How does an antibody grip a surface that mixes oily rings with charged groups? The site here, on a HigA family addiction module antitoxin from an unclassified Caudoviricetes virus, spans helices and loops where tyrosines and leucines lie among acids, lysines and amides. Covering the oily parts can pay, but any polar group stripped of water needs a new partner.

Target sequence: MEIKHAGQLLKEKCEELKISGYSLAKDIGVSNSTITRLFNLETKMTCELALKLESCQKLKLKANTWMKYQVNYDIYCLREVQVKNTNKNN

Starting antibody Fv: VH: EVQLQQSGAELVRAGSSVKMSCKASGYSFNYFFMNWVKQRPGQGLEWIGYIHPGYGLAKYNEKFKGKTTLTVDKSSSTAYMQLRSLTSEDSAVYFCARAGGPSGPRTMGYWGQGTTLTVSS VL: DISMTQGTSSLSARLGDRVTISCRASQDIENYLNWYQQKPDGTVSLLIYYTNKLHSGVPSRFSGSGSGTDYSLTISTLEQEDIATYFCQQGYTSPLTFGGGTKLEIK

Backbone model:
């Protein structure tokens, strides 16, 4: 429904729950720069990172949900650059 | 905080090519479409095309496909537009405009200051 | 291609007036209609997107309305800084297209 990069979703969830990027990185066992780059939309969500995020009980989102947002964003952007946009309303 | 700084005015001879730039700051360049728009003196605005910097893929107004090439340099957060085979009809102000957030490329939320191109015969 | 018609190319009004600028699309554009302001110095900014949503930082005296093929931009109380040319733009289908603009002057 809503087109949103998975890094944007993660940043918003962390703000809502008052979780710092440092705290999140520590909780899921990744570098601070991994989280910072994702928050800044410099990298994409990966299946490996999505599974690590699933282990964070505070976020309460499944790995598949993180990947759904990322894939939907990627597909939407690629469709906007396709030369032939047949069935725009479909 | 979002800023688009365009290159300076150009005076070029008919038949040549020109490449102008749009340097972005204040946001994550790779993830937002960049539009380009033409405005001739006393005329309205014409959409040229847009490019997704992360994928490096562009969509063009058919009117401009043979005239225009859109590219990006991700390392410098800079978008480029090249115009070829210049004629007096290409004399105009050219704007870059970043997409306005989640609505995708079809809303132009942040505009550069424009680059004036004058084509002499 | 969808053509966008702004029936009035120039409009004069007094400070404090309520001003309405019209825009008509050649087909239904399902509210994918944006409004832009171009100041006399040439700077362009987004005012309204998706018919009636104000862009960040835009004064509340600006509002948008319409549906189908007919859309309007309203300035409830005209101020000196609102001297500009106003463009509508459809985002419904490629190519993206603009209206011809309405130049607003203070008399």
């Amino acid at each position: 429904m809503e087109i949103k990069h998975a890094g944007q979703l993660l940043k918003e969830k962390c703000e809502e729950l008052k979780i710092s990027g440092y705290s999140l990185a520590k909780d899921i066992g990744v570098s601070n720069s991994t989280i910072t780059r994702l928050f800044n939309l410099e990298t994409k969500m990966t299946c490996e990172l999505a599974l690590k995020l699933e282990s964070c009980q505070k976020l309460k989102l499944k790995a598949n949900t993180w990947m759904k947002y990322q894939v939907n964003y990627d597909i939407y952007c690629l469709r906007e650059v396709q030369v032939k946009n047949t069935n725009k309303n479909n | 905080e979002v800023q688009l700084q365009q290159s300076g005015a150009e005076l070029v001879r008919a038949g040549s090519s020109v490449k102008m730039s749009c340097k972005a700051s204040g946001y994550s360049f790779n993830y937002f479409f960049m539009n380009w728009v033409k405005q001739r003196p006393g005329q309205g605005l014409e959409w040229i095309g847009y490019i997704h910097p992360g994928y490096g893929l562009a969509k063009y107004n058919e009117k401009f496909k043979g005239k225009t090439t859109l590219t990006v340099d991700k390392s410098s957060s800079t978008a480029y537009m090249q115009l070829r085979s210049l004629t007096s009809e290409d004399s105009a102000v050219y704007f870059c405009a970043r997409a306005g957030g989640p609505s995708g490329p079809r809303t132009m939320g942040y505009w550069g200051q424009g680059t004036t191109l004058t084509v002499s015969s | 291609d969808i053509s966008m018609t702004q029936g009035t190319s120039s409009l004069s009004a007094r400070l404090g007036d309520r001003v309405t600028i019209s825009c008509r699309a050649s087909q239904d554009i399902e509210n994918y209609l944006n409004w832009y302001q171009q100041k006399p110095d040439g700077t362009v900014s987004l005012l309204i997107y998706y018919t009636n949503k104000l862009h960040s930082g835009v004064p509340s005296r600006f509002s948008g309305s319409g549906s189908g093929t007919d859309y309007s931009l309203t300035i409830s109380t005209l101020e000196q800084e609102d001297i500009a040319t106003y463009f509508c733009q459809q985002g419904y289908t490629s190519p993206l297209t603009f209206g011809g603009g309405t130049k607003l002057e203070i008399k």

All structures and outcomes come from computed assessments of the interface, not from experiments. H: and L: mark the antibody's heavy and light chains, unprefixed residues belong to the target, and numbering runs sequentially along each chain. Each candidate is built on and compared with the template, the best design so far. The first template has no reliably predicted binding position.

## Candidate 1: CDR-H1 and CDR-H2

What do H:Y31H and H:L57Y do? The candidate is expected to be a weaker binder. One ring shrinks and a leucine turns aromatic, but neither design docks convincingly, so contacts cannot say why.

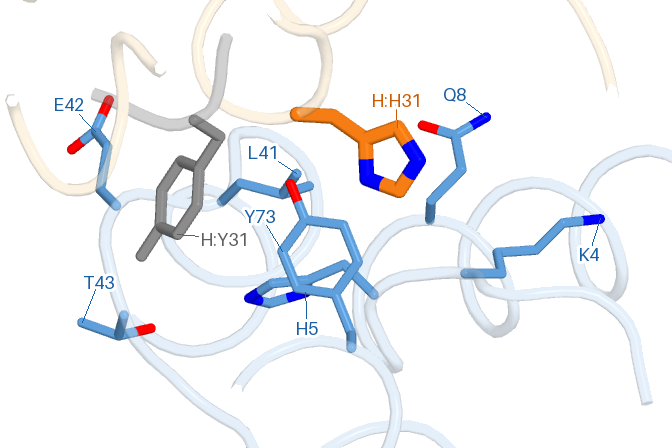
H:Y31H near His5, Leu41 and Tyr73, with the old side chain gray, the new one orange and target residues blue. In every panel, a dashed line is a polar contact in that particular model; the text goes by what most predictions agree on, which may be fewer bonds.

## Candidate 2: CDR-H1

How about H:Y31Q with H:F33Y? Weaker binding is predicted again. An amide replaces one ring and another ring gains a hydroxyl, while the placement stays uncertain.

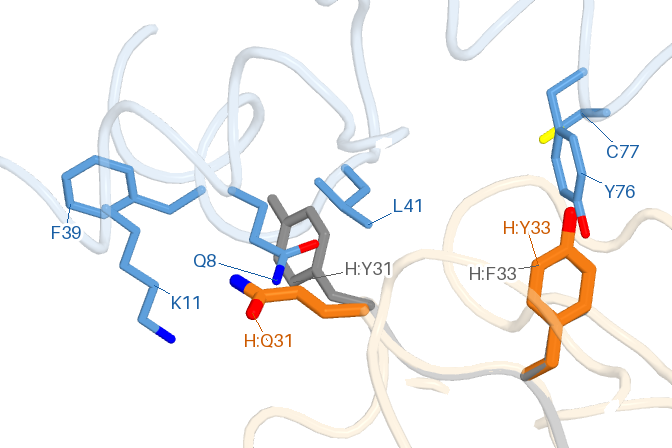
H:Y31Q and H:F33Y near Leu41, Tyr76 and Cys77, with the old binder overlaid on the new pose.

## Candidate 3: CDR-H1 and CDR-H2

Do H:Y31E and H:A58S help? They are expected to weaken binding. The added acid and hydroxyl yield no dependable model of the complex.

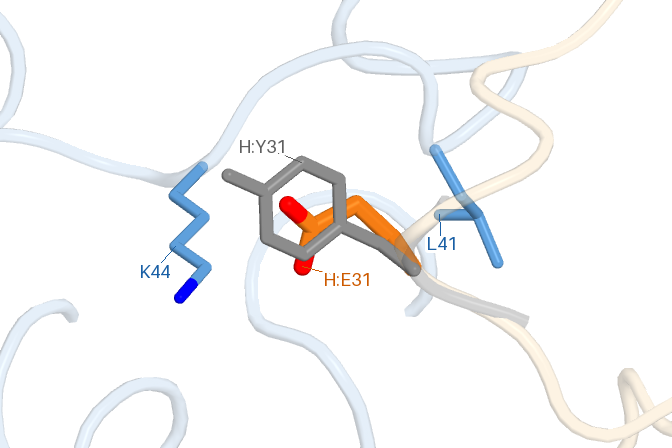
H:Y31E near Leu41 and Lys44, with the old binder overlaid on the new pose.

## Candidate 4: CDR-H1 and CDR-H2

What if H:Y31E comes with H:L57I? This too is a weaker predicted binder, with no settled position. Four setbacks share the loss of H:Tyr31, hinting that it matters, though it is never replaced alone.

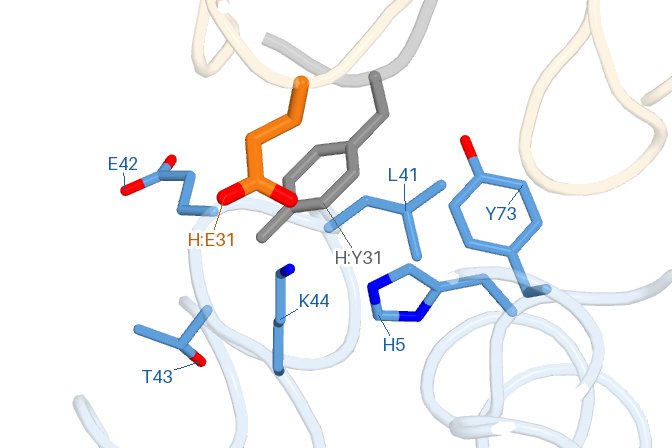
H:Y31E near His5, Leu41 and Tyr73.

## Candidate 5: CDR-H1 and CDR-H2

Where do H:F33V and H:K59Y lead? To an expected weaker binder. A ring is removed and a positive charge gives way to tyrosine, with no trustworthy contacts to separate their effects.

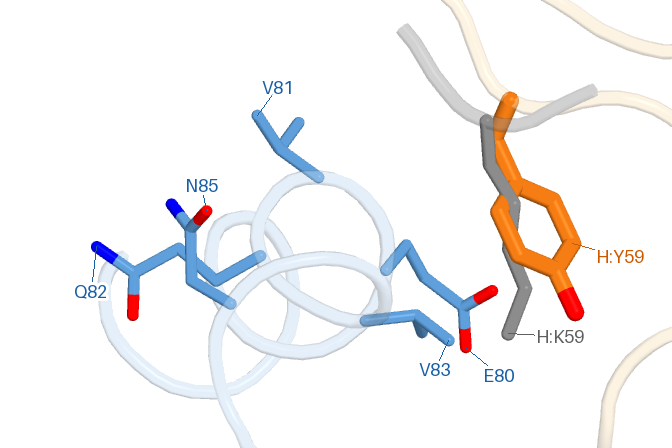
H:K59Y near Glu80, Val81 and Gln82.

## Candidate 6: CDR-H2 and CDR-L3

What follows from H:K59R and L:T93V? Predicted binding is about the same. Contacts can now be read: H:Arg59 hydrogen-bonds to the Glu80 backbone and rests against Val81, while L:Val93 finds no lasting partner. The starting design remains the template.

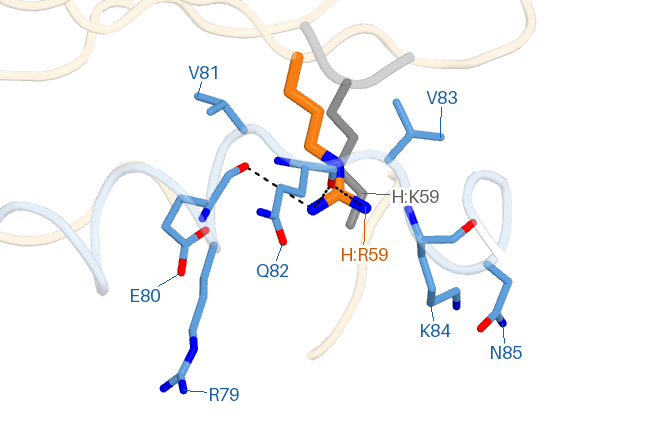
H:K59R near Glu80 and Val81.

## Candidate 7: CDR-H2 and CDR-L3

How do H:G54Y and L:S94K fare? This candidate is expected to be a stronger binder and becomes the template. Where the old design had no clear placement, H:Tyr54 lies against Lys44 and L:Lys94 hydrogen-bonds to the Glu80 backbone. A ring suits lysine's long carbon stem, and an amine suits a backbone carbonyl, so either substitution could contribute.

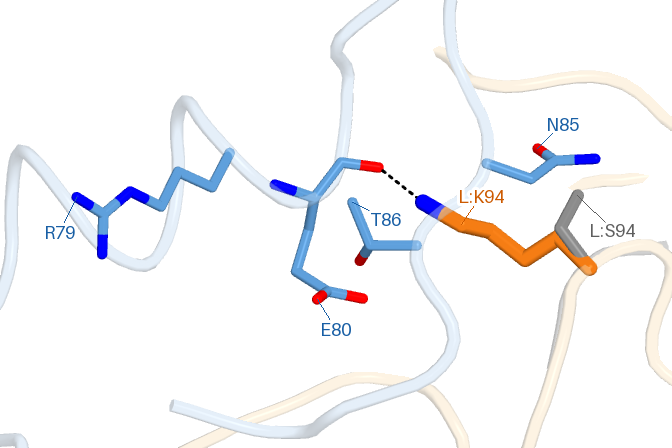
L:S94K near Arg79 and Glu80.

## Candidate 8: CDR-H1 and CDR-H2

What happens with H:Y31F and H:Y54R? A much weaker binder is expected, and the docking becomes unreliable. In the template, H:Tyr31 nestles against His5, Leu41 and Tyr73, and H:Tyr54 against Lys44. Arginine may repel that lysine, or the missing hydroxyl at H:31 may be costly.

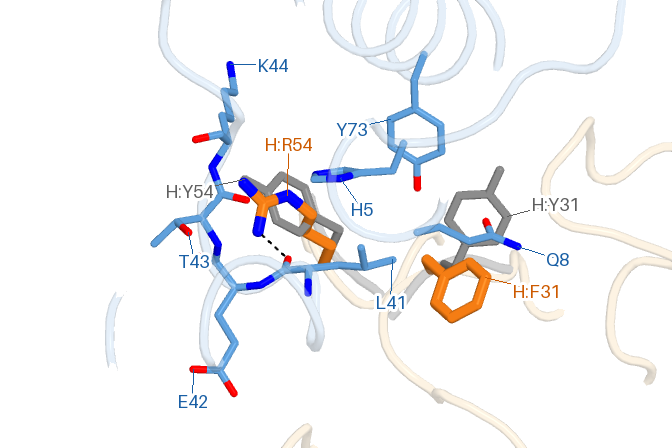
H:Y31F and H:Y54R near Leu41, Lys44 and Tyr73.

## Candidate 9: CDR-H1 and CDR-H3

What about H:S28N and H:R106K? Binding is expected to be weaker, with no firm placement. H:Ser28 had no steady contact, whereas H:Arg106 formed a salt bridge with Glu80. Lysine keeps the charge but may lack the reach and geometry of arginine's forked tip.

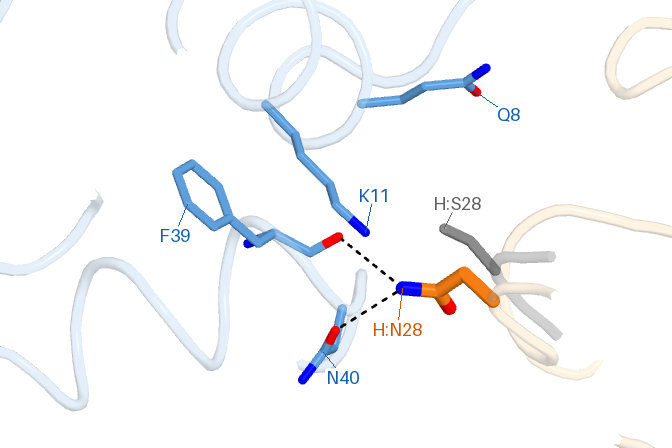
H:S28N near Phe39 and Asn40.

## Candidate 10: CDR-H1, CDR-H3 and CDR-L3

What comes of H:F32Y, H:G100L and L:T93Q? Together they give an expected stronger binder, and all three carry forward. H:Tyr32 reaches Leu41, which the phenylalanine did not steadily touch. Neither residue at H:100 holds the target, and L:Gln93 gives up threonine's contact with Asn87.

Elsewhere, H:Ser103 gains a hydrogen bond to the Ile3 backbone and H:Pro105 settles against Tyr76. Replacing a flexible glycine may help shape CDR-H3, though no substitution is isolated.

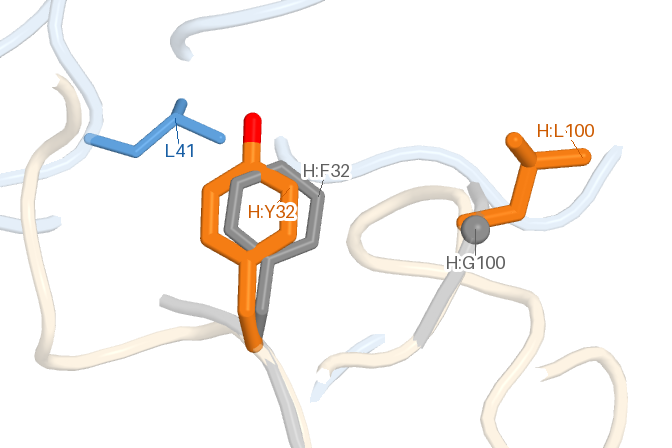
H:F32Y and H:G100L with Leu41, the old binder overlaid on the new pose.

## Candidate 11: CDR-H1 and CDR-H3

How do H:N30T and H:A99G play out? Stronger binding is expected, making this the template. H:Thr30 only grazes Leu41 and Glu42, as asparagine did, and H:99 stays out of contact. The benefit may be indirect: H:Tyr55 now meets Cys77, and H:Ser103 leans on Ile3 and Tyr73.

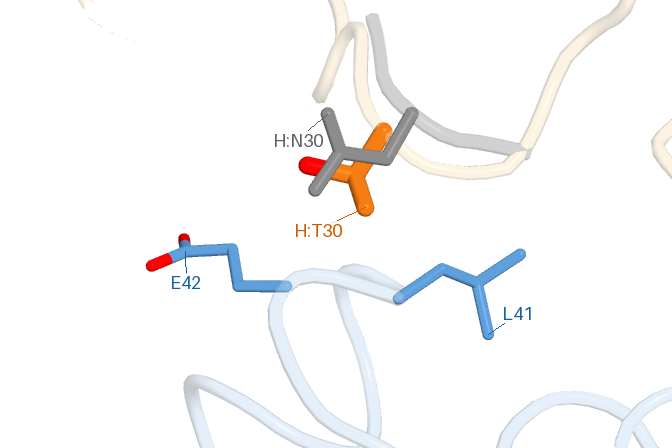
H:N30T near Leu41 and Glu42.

## Candidate 12: CDR-H1, CDR-L1 and CDR-L3

Do H:Y32F, L:Y32A and L:Y92R make a difference? Expected binding hardly changes, and the template stays. H:Phe32 still touches Leu41, so that contact needs no hydroxyl. The light chain loses a glancing touch from L:Tyr32 to Asn89 and the packing of L:Tyr92 on Lys88, suggesting that both are peripheral.

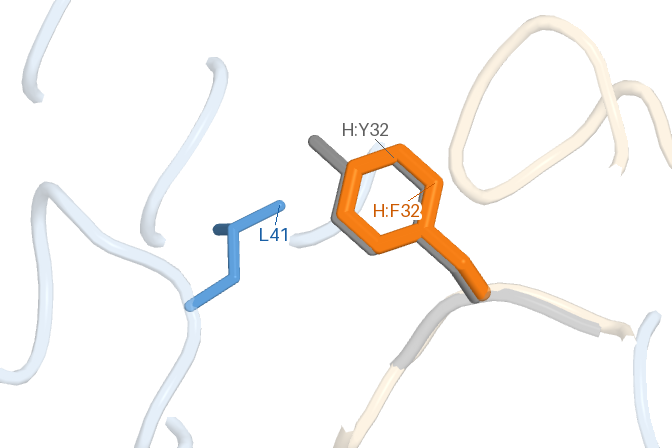
H:Y32F beside Leu41.

## Candidate 13: CDR-H2

What is the effect of H:Y50R and H:Y55F? The result is expected to be a weaker binder. H:Arg50 makes a salt bridge with Glu80, replacing tyrosine's hydrogen bond and packing there. H:Phe55 still lies against Asp74, Cys77 and Leu78 but cannot hydrogen-bond to Asp74, perhaps leaving that acid covered and short of a partner.

L:Lys94 gains a bond to the Arg79 backbone, but H:Lys59 loses its bond to the Gln82 backbone, and H:Ser103 no longer packs against Ile3 and Tyr73. A new salt bridge does not guarantee a net gain.

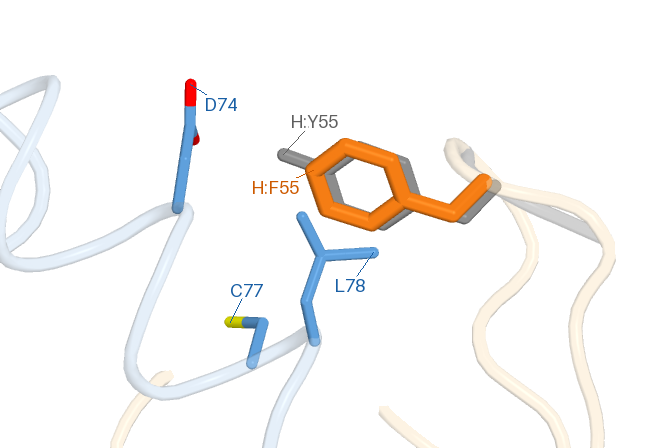
H:Y55F near Asp74, Cys77 and Leu78.

## Candidate 14: CDR-H2 and CDR-H3

What do H:H52I and H:G104S bring? An expected stronger binder, which takes over as template. H:Ile52 keeps histidine's contact with Cys77 but drops its hydrogen bond to Tyr73, and an oily side chain may suit the cysteine better. H:Ser104 brushes Tyr76, where glycine had no steady contact.

The surroundings adjust too. H:Thr30 takes over from H:Ser28 in bonding to the Leu41 backbone, H:Ser28 meets Asn40, and L:Tyr32 packs against Asn89. Packing is lost between H:Tyr55 and Asp74 and between H:Pro102 and Gln8, so no single contact explains the gain.

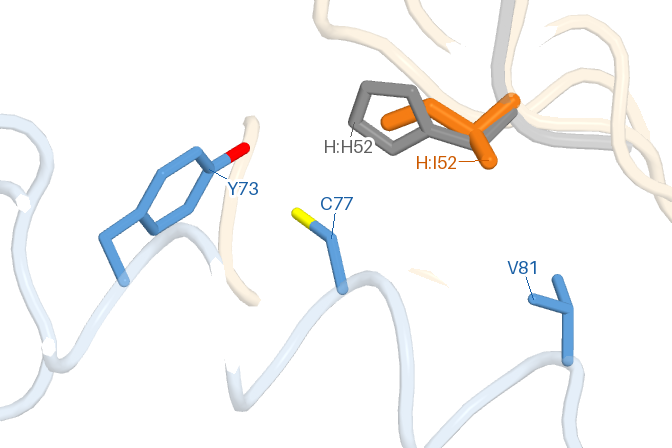
H:H52I near Tyr73, Cys77 and Val81.

## Candidate 15: CDR-H2 and CDR-H3

Where do H:K59I and H:S104P take the design? It is expected to bind far more weakly and loses its defined position. H:Lys59 lay against Val81 and hydrogen-bonded to the Gln82 backbone, a bond isoleucine's side chain cannot make. Proline, replacing a serine that only skimmed Tyr76, may also distort CDR-H3.

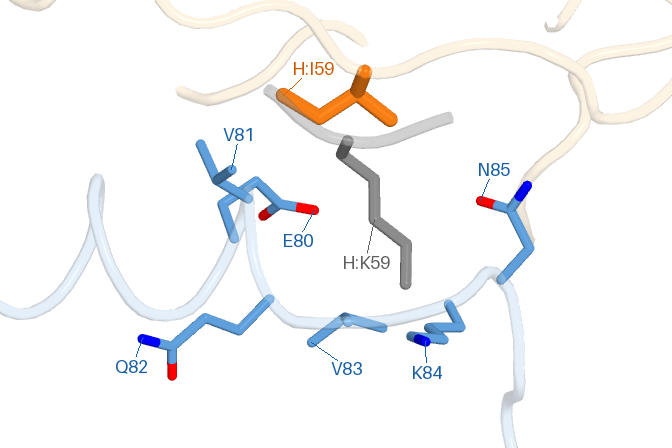
H:K59I near Val81 and Gln82.

## Candidate 16: CDR-H3 and CDR-L3

How about H:S103W with L:K94D? A far weaker binder is predicted, with no credible docking. L:Lys94 held Glu80 through a salt bridge and a bond to its backbone, and aspartate probably repels that acid. Tryptophan may also crowd the spot where the H:Ser103 backbone bonded to Tyr76.

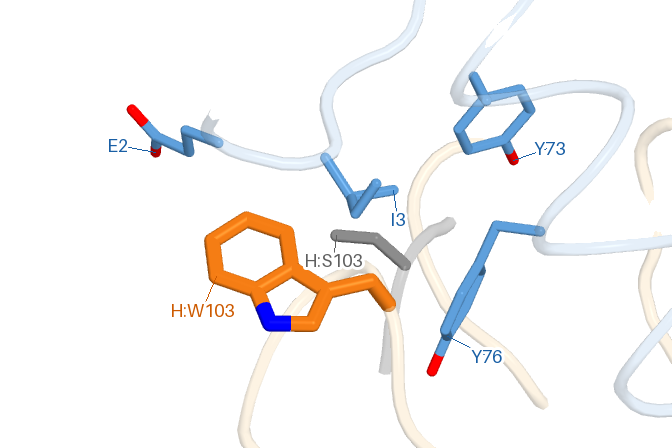
H:S103W near Ile3, Tyr73 and Tyr76.

## What the predictions favor

Candidate 14 is the best overall. It is expected to be a much stronger binder than the start, though its modelled interface is only moderately certain. It carries H:N30T, H:F32Y, H:H52I, H:G54Y, H:A99G, H:G100L, H:G104S, L:T93Q and L:S94K.

Final sequence: VH: EVQLQQSGAELVRAGSSVKMSCKASGYSFTYYFMNWVKQRPGQGLEWIGYIIPYYGLAKYNEKFKGKTTLTVDKSSSTAYMQLRSLTSEDSAVYFCARGLGPSSPRTMGYWGQGTTLTVSS VL: DISMTQGTSSLSARLGDRVTISCRASQDIENYLNWYQQKPDGTVSLLIYYTNKLHSGVPSRFSGSGSGTDYSLTISTLEQEDIATYFCQQGYQKPLTFGGGTKLEIK

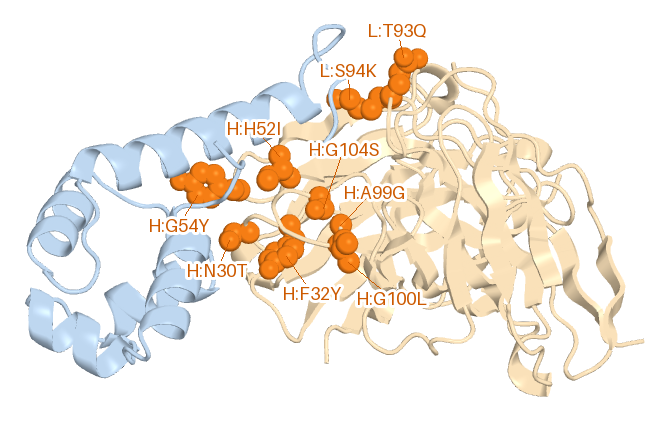
The final complex, with the target pale blue, the binder pale orange and side chains that differ from the start as orange spheres.

The predictions favor surrounding Glu80 with complementary partners: positive charges at H:Arg106 and L:Lys94, and the ring and hydroxyl of H:Tyr50. Nearby, a long basic side chain at H:59 spans Val81 and reaches the target backbone.

They also favor tyrosines at H:31 and H:55, whose hydroxyls bond to Asp74 while their rings pack, the first on His5, Leu41 and Tyr73, the second on Leu78. Cys77 takes nonpolar cover from H:Phe33 and H:Ile52, while rings at H:32 and H:54 meet Leu41 and Lys44. In CDR-H3, the compact run from H:Pro102 to H:Pro105 fits against Tyr73 and Tyr76.

Substitutions were always tested in groups, so the warnings are inferences. The predictions argue against replacing H:Tyr31, removing the hydroxyls that serve Asp74, swapping H:Arg106 for lysine, putting like charges opposite Glu80 or Lys44, and introducing bulk at H:103 or proline at H:104.